# Fitting a nanobody to the helices and strands of PqqD

The nanobody covers a mixed surface on coenzyme PQQ synthesis protein D (PqqD) from Lachnobacterium bovis: a strand with backbone groups available for hydrogen bonding, helices bearing hydrophobic side chains, and a stretch rich in phenylalanine and lysine.

Target sequence: MFKKHKSSFNYVDYIPSHNPKYKWDKKEKDSNELVTIYIERKNLSDKFAQRFFKKPKVTNVDLDKFGSFVWLKVDGKKTIYEIGKEIKKEYGESVEPLYERLATFIEILRKNQFVKLEKSIKN

Starting nanobody: QVQLQESGGGLVQAGGSLRLSCAASGRTSRLKETGWFRQAPGKEREFVTAIIAFAGITNYADSVKGRFTISRDNAKNTAYLQMNSLKPEDTAVYYCAGSKKDTITDLWELSYWGQGTQVTVSS

Computed backbone of the complex, before any changes:
């Protein structure tokens, strides 16, 4: 029998994955891996605006220690909840309130299209 | 409805350091991104750096990367620009700017501006 009722769904049950449109790299600094995401604006109207308004054509986005750790744990397989458990293991109490920070950070990444969210298949 | 106030400008010798502050007041919950622009005499205003509130996501103009650091004290609604290894070319009026958006790729939607603070770097 097909089970039809909709589950209550918590944001931390989503599975984030990197958007392949955006290239990125990592660099070790002081025993931390720090991530840079590369954004290139190639739109013709953007090029006209850059010429007349002196706006940057390419933007490098640097993530701090926490954001870089989160980014590197995003793999298209783990839920946000599971990523949170890894953060807690690495940082302990120093990251509290953990899931508020994590959810806020992931949502900003989603709004900027750096990650995509998929529902986990759980009942 | 958001007011931005810069402070910390002044005269400094080449190789020196300054820290600029940008205090936000008013409806600060609308302030999602804060950044710095600068304008030297006879030149167009140019982007220096920006930070997304509560996420620690930053970007820098190539000319200042490695020398300038943006940070934010969320409890005080204040952004800081630490400027190290200053050069005469850094001489400009520095403007704090803010956005209602946390979409980094849309730099055209800066809604709030401060009055500017002069930074002069002598050789």
């Amino acid at each position: 029998m097909f089970k039809k009722h909709k589950s209550s769904f918590n944001y931390v049950d989503y599975i984030p994955s990197h958007n392949p449109k955006y290239k990125w790299d990592k660099k070790e600094k002081d025993s931390n891996e720090l991530v840079t995401i590369y954004i290139e604006r190639k739109n013709l109207s953007d090029k006209f605006a850059q010429r007349f308004f002196k706006k940057p054509k390419v933007t490098n986005v640097d993530l701090d220690k926490f954001g870089s750790f989160v980014w590197l744990k995003v793999d298209g397989k783990k839920t946000i909840y599971e990523i949170g458990k890894e953060i807690k293991k690495e940082y302990g109490e120093s990251v509290e309130p953990l899931y508020e920070r994590l959810a806020t950070f992931i949502e900003i990444l989603r709004k900027n299209q750096f990650v995509k969210l998929e529902k986990s298949i759980k009942n | 409805q958001v007011q931005l106030q810069e402070s910390g400008g002044g005269l400094v010798q080449a190789g020196g350091s300054l820290r600029l502050s940008c205090a936000a007041s008013g409806r600060t919950s609308r302030l999602k991104e804060t950044g710095w622009f600068r304008q030297a005499p006879g030149k167009e205003r140019e982007f220096v750096t920006a930070i997304i509130a509560f996420a620690g996501i930053t970007n820098y103009a190539d000319s200042v990367k490695g020398r300038f650091t943006i940070s934010r004290d969320n409890a005080k609604n204040t952004a800081y620009l630490q400027m190290n290894s200053l050069k005469p070319e850094d001489t400009a009026v520095y403007y704090c700017a803010g956005s209602k958006k946390d979409t980094i790729t849309d730099l055209w939607e800066l809604s709030y501006w401060g009055q500017g603070t002069q930074v002069t770097v002598s050789s």

Every structure and verdict here comes from computation, with no affinity measured. Numbering is sequential along each chain rather than by an antibody scheme, and all changes are in the binder.

At the start, Ile52 and Ile57 of the binder's CDR2 loop meet a hydrophobic patch that includes target Phe105 and Ile108. In CDR3, Asp102 pairs with target Lys111, and Ile104 rests against target Val61, Asn112 and Phe114.

## CDR2 along the target strand, and the flank of CDR3

When glycine 56 to asparagine and tryptophan 108 to glutamate are introduced, the predicted complex is tighter. In CDR2, Asn56 hydrogen-bonds to target Asp64, which glycine only grazes. In CDR3, Glu108 gives up the tryptophan's contact with target Lys55. The binder shifts, bringing its Ala55 against target Phe105 and Ile108. Either change could be responsible, and both are carried forward.

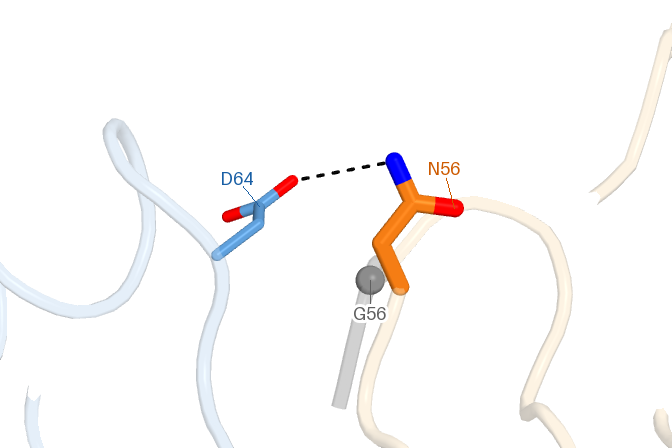
Glycine 56 to asparagine beside target Asp64, with the old residue gray, the new one orange and the target's residues blue. The close-ups each come from a single predicted structure, whose polar contacts are dashed; the text follows the consensus of the predictions, so the two can differ.

Predicted binding after threonine 58 to lysine: improved. This CDR2 position keeps its backbone pairing with target Asp62 but loses the threonine's side-chain hydrogen bond. The binder moves again, so framework Phe37 and Arg45 reach target Phe53, and Arg45 pairs backbones with target Lys54. These gains may outweigh some lost CDR2 packing. Lys58 stays.

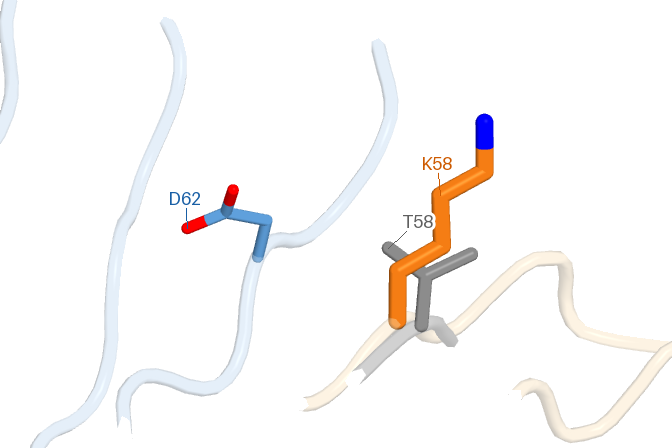
Threonine 58 to lysine beside target Asp62.

With arginine 30 to threonine, alanine 55 to glycine and threonine 105 to glycine included, the binder is expected to outbind the best design so far. Position 30 in CDR1 has no lasting contact either way, and Gly105 in CDR3 only brushes target Phe48. Gly55 gives up alanine's packing on target Phe105, while neighbouring binder Phe54 settles onto that residue and target Arg101. Removing the methyl may make room for the ring, though no mutant isolates this. Binder Asn56 loses its hydrogen bond, and all three changes are kept.

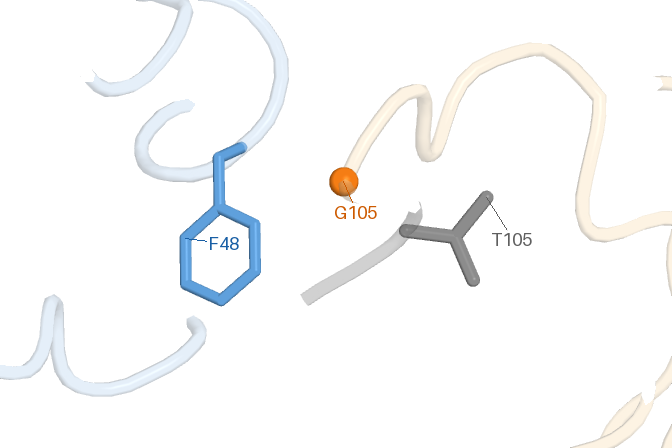
Threonine 105 to glycine near target Phe48.

## Side chains across CDR2 and CDR3

When isoleucine 52 to threonine, asparagine 59 to leucine and leucine 107 to phenylalanine go in together, the modelled complex is about as tight as before. Thr52 loses contact with target Ile108, and Phe107 with target Phe48 and Phe53. Leu59 trades hydrogen bonds to the strand for packing against target Phe52 and Val58. Gains and losses may cancel in the shifted pose, and the changes are not kept.

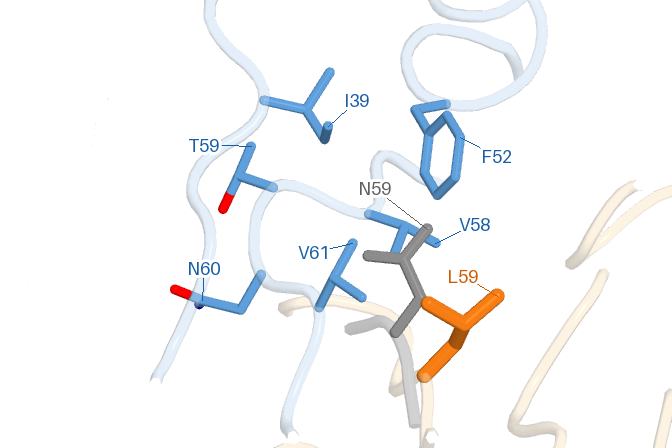
Asparagine 59 to leucine among target Phe52, Val58, Thr59, Asn60 and Val61.

Computed binding after threonine 103 to glycine, glycine 105 to proline and aspartate 106 to asparagine: sharply reduced. The mutant cannot be placed reliably on the target. The original residues make little or no contact, but they flank binder Ile104, so an altered CDR3 shape is a plausible cause.

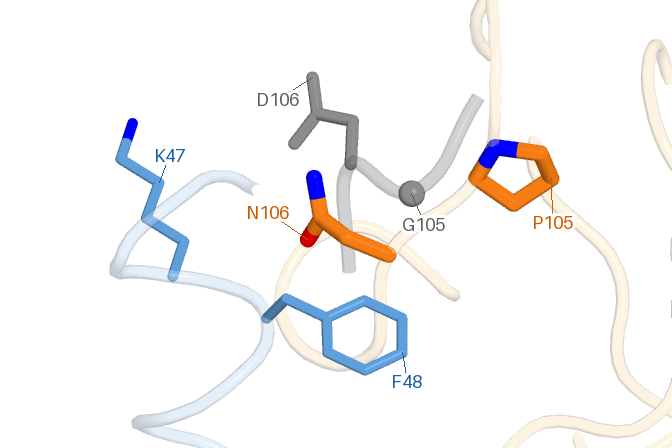
Glycine 105 to proline and aspartate 106 to asparagine, overlaid on the earlier design's pose near target Lys47 and Phe48.

With isoleucine 57 to phenylalanine, the binder is predicted to fall far short of the best design so far. Isoleucine sits against target Leu63 and Phe105, and the ring also reaches target Val61, Ile108 and Leu109. However, the binder shifts and its Arg45 lets go of target Phe53 and Lys54. Extra bulk seems to buy local packing at the expense of the wider fit.

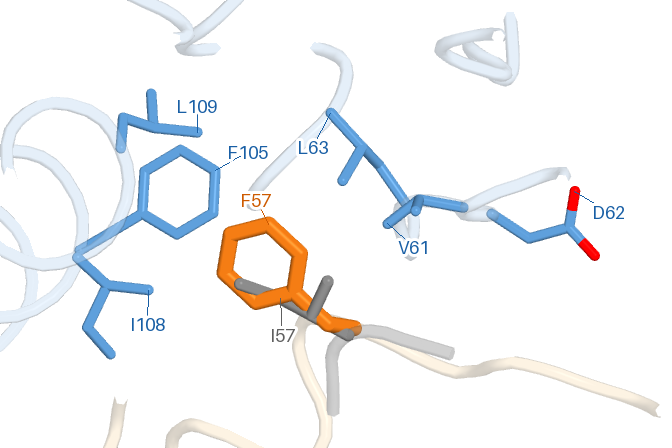
Isoleucine 57 to phenylalanine among target Val61, Leu63, Phe105, Ile108 and Leu109.

When leucine 107 to tyrosine is introduced, predicted binding is essentially no different. Tyrosine keeps the contact with target Phe48 and loses the one with target Phe53. This CDR3 site appears to tolerate a ring without benefiting from it, so leucine stays.

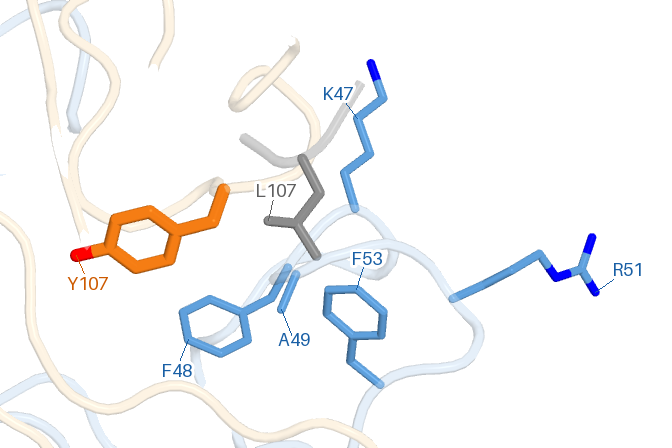
Leucine 107 to tyrosine near target Lys47, Phe48 and Phe53.

Expected binding after isoleucine 52 to proline, asparagine 56 to glutamate and aspartate 102 to asparagine: much reduced. No dependable binding arrangement emerges. Proline could distort CDR2 where isoleucine meets target Ile108, and glutamate would put a negative charge beside target Asp64. Asn102 also removes the charge that pairs with target Lys111. This mutant alone cannot separate those effects.

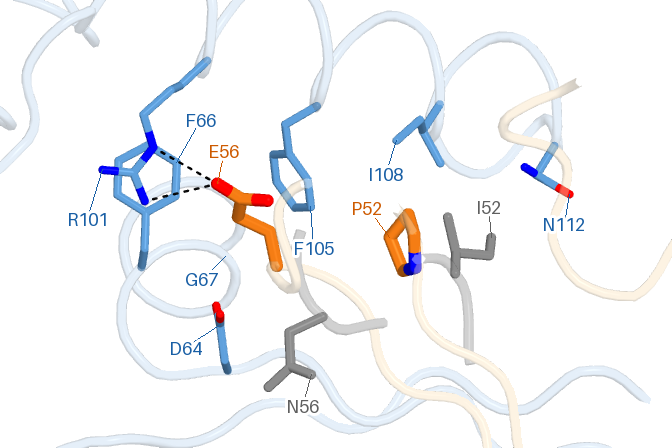
Asparagine 56 to glutamate and isoleucine 52 to proline, with target Asp64, Arg101, Phe105 and Ile108.

Carrying asparagine 59 to arginine, the binder is expected to underperform the best design so far by a wide margin. Asparagine hydrogen-bonds to target Thr59 and the backbone of target Asn60, whereas arginine just leans on target Thr59 and Val61. Framework Glu44 and Phe47 lose contacts too. The earlier leucine mutant also lacks those hydrogen bonds, so arginine's length or charge may be the greater problem.

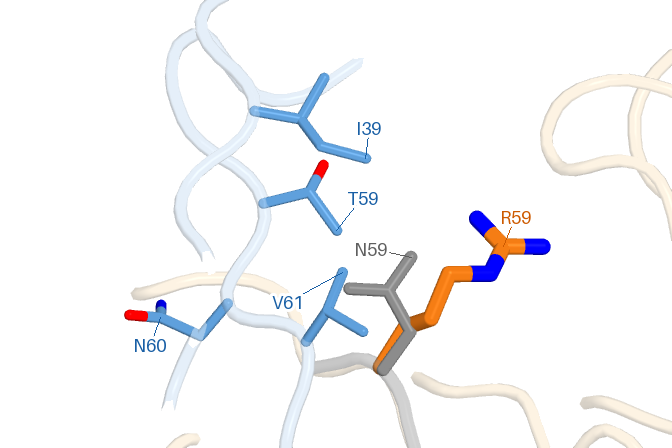
Asparagine 59 to arginine beside target Ile39, Thr59, Asn60 and Val61.

## Around the target helix from Arg101 to Asn112

When threonine 103 to asparagine and glutamate 108 to aspartate are introduced, the computed complex is weaker. Both CDR3 positions only skim the surface. Position 103 stays near target Asn112, while 108 goes from grazing target Lys47 to grazing target Ala49 and Phe53. Such faint contacts do not explain the loss.

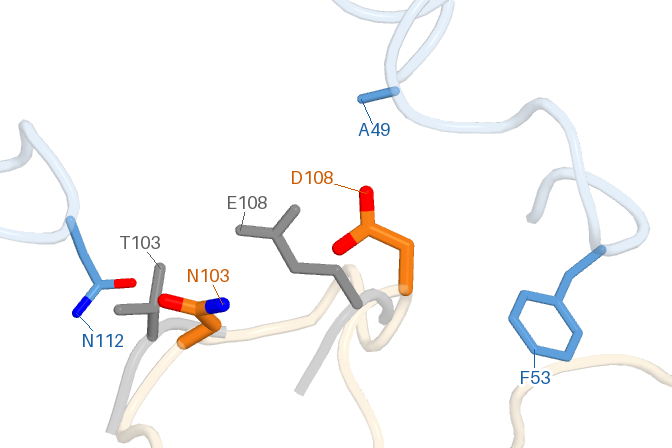
Glutamate 108 to aspartate and threonine 103 to asparagine near target Ala49, Phe53 and Asn112, with the old binder overlaid on the new pose.

Predicted binding after aspartate 102 to leucine: greatly reduced. Leucine preserves the packing against target Ile108 and the backbone hydrogen bond to target Asn112, but cannot form the salt bridge with target Lys111. The binder also shifts, pulling its Phe37 and Arg45 off target Phe53. The broken salt bridge is tempting to blame, but leucine alters shape and polarity as well as charge.

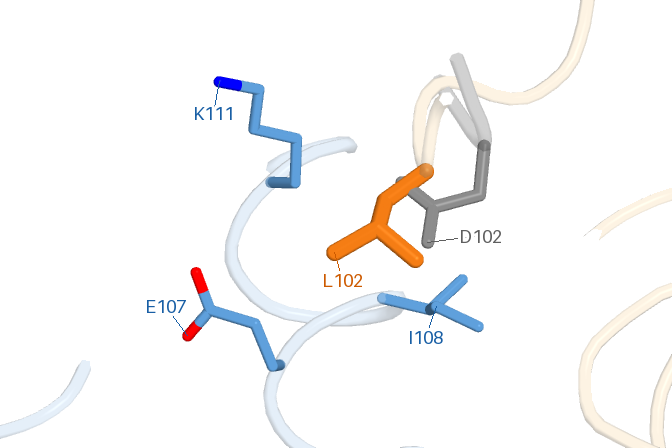
Aspartate 102 to leucine beside target Glu107, Ile108 and Lys111.

With phenylalanine 54 to proline and glycine 105 to aspartate included, the binder is predicted to trail far behind the best design so far. Phe54 lies across target Arg101, Thr104, Phe105 and Ile108, and proline holds none of them. Asp105 gains a salt bridge to target Arg41, but the pose moves and some framework contacts go. Losing the ring is a likely cause, though it is not tested alone.

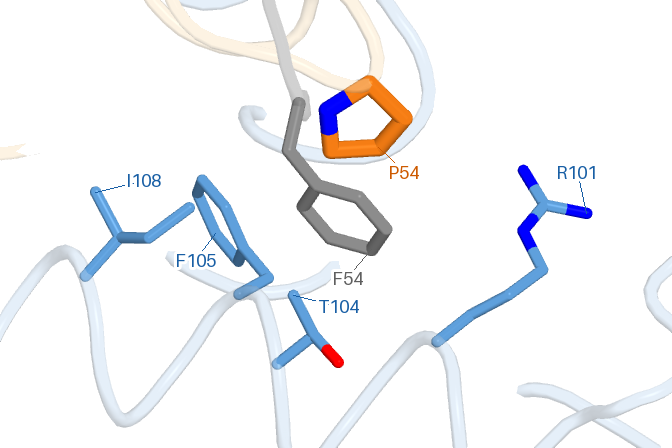
Phenylalanine 54 to proline facing target Arg101, Thr104, Phe105 and Ile108.

When alanine 53 to phenylalanine and aspartate 102 to asparagine are introduced, modelled binding is about the same. Binder position 53 makes no lasting contact in either form. Asn102 keeps the contacts with target Ile108 and Asn112 and loses the salt bridge, while binder Lys32 no longer sits close to the like charge of target Lys111. The salt bridge therefore looks dispensable, and the leucine result may reflect a preference for a small polar side chain. Neither change is kept.

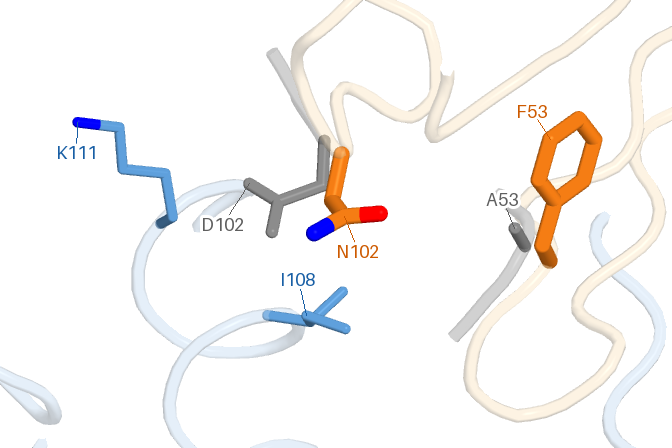
Aspartate 102 to asparagine and alanine 53 to phenylalanine, with target Ile108 and Lys111.

## The hydrophobic patch between strand and helix

Computed binding after phenylalanine 54 to methionine, isoleucine 57 to threonine and threonine 103 to lysine: far weaker. There is no trustworthy pose to inspect. The changes remove a flat ring from the target helix, put a hydroxyl where isoleucine meets target Leu63 and Phe105, and add positive charge near target Lys111. Any of these could contribute.

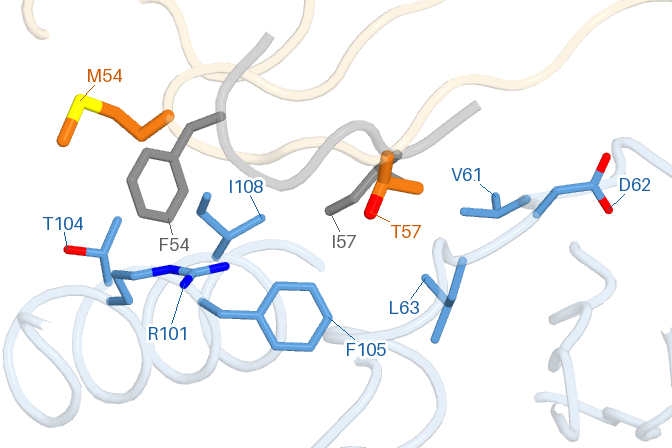
Phenylalanine 54 to methionine and isoleucine 57 to threonine, with target Leu63, Arg101, Phe105 and Ile108.

With isoleucine 104 to valine and leucine 110 to valine, the binder is expected to bind much less well than the best design so far. Val104 keeps its backbone hydrogen bond to target Asn112 and touches target Ile39, but no longer reaches target Val61 or Phe114. Shorter reach may explain the drop. Position 110 has no lasting target contact either way, though it could affect the shape of CDR3.

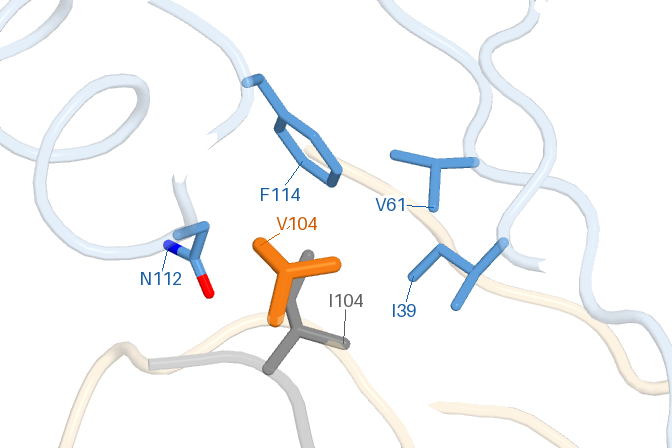
Isoleucine 104 to valine among target Ile39, Val61, Asn112 and Phe114.

When isoleucine 57 to methionine, isoleucine 104 to valine and leucine 107 to aspartate are introduced, the predicted complex is far weaker. Its geometry is too uncertain to assign contacts. All three original residues meet hydrophobic surface, and aspartate would be a poor partner for target Phe48 and Phe53. Val104 is shared with the previous mutant, but again it does not come alone.

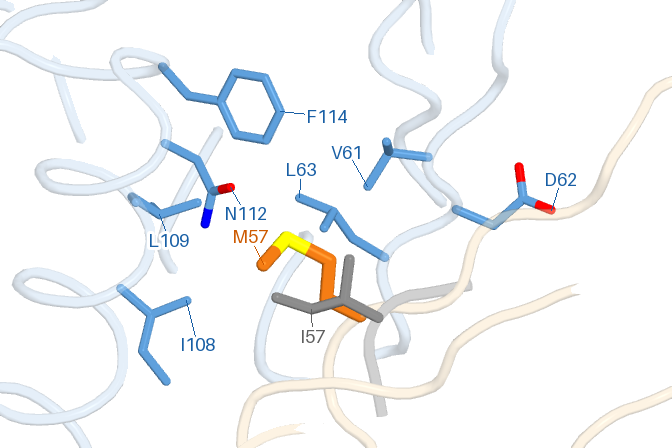
Isoleucine 57 to methionine near target Val61, Leu63, Ile108 and Leu109.

## The interface as a whole

The best design overall is the third mutant, predicted to bind far better than the start. It carries arginine 30 to threonine, alanine 55 to glycine, glycine 56 to asparagine, threonine 58 to lysine, threonine 105 to glycine and tryptophan 108 to glutamate.

Final sequence: QVQLQESGGGLVQAGGSLRLSCAASGRTSTLKETGWFRQAPGKEREFVTAIIAFGNIKNYADSVKGRFTISRDNAKNTAYLQMNSLKPEDTAVYYCAGSKKDTIGDLEELSYWGQGTQVTVSS

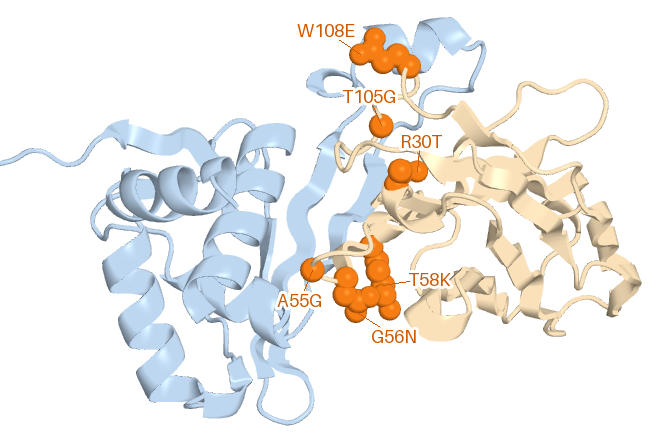
The whole final complex, with the target pale blue, the binder pale orange and side chains that differ from the start as orange spheres.

The predictions favor a binder that holds three areas together. Its Lys58, Tyr60 and Asp62 pair backbones with target Asp62, Asn60 and Val58. Its Phe54, Ile57 and Ile104 cover the helix and adjoining hydrophobic patch. Its framework Phe37, Arg45 and Trp113 gather around target Phe53.

For the binder's side chains, they favor an aromatic ring at 54 with glycine beside it, isoleucine at 57 and 104, and a small polar residue at 102. Asparagine suits 59, with leucine tolerated in one combination, and 107 accepts leucine or an aromatic ring. They argue against phenylalanine at 57, arginine at 59 and leucine at 102. With less certainty, because the changes come in groups, they also disfavor proline in these loops and shorter or charged replacements at 104 and 107.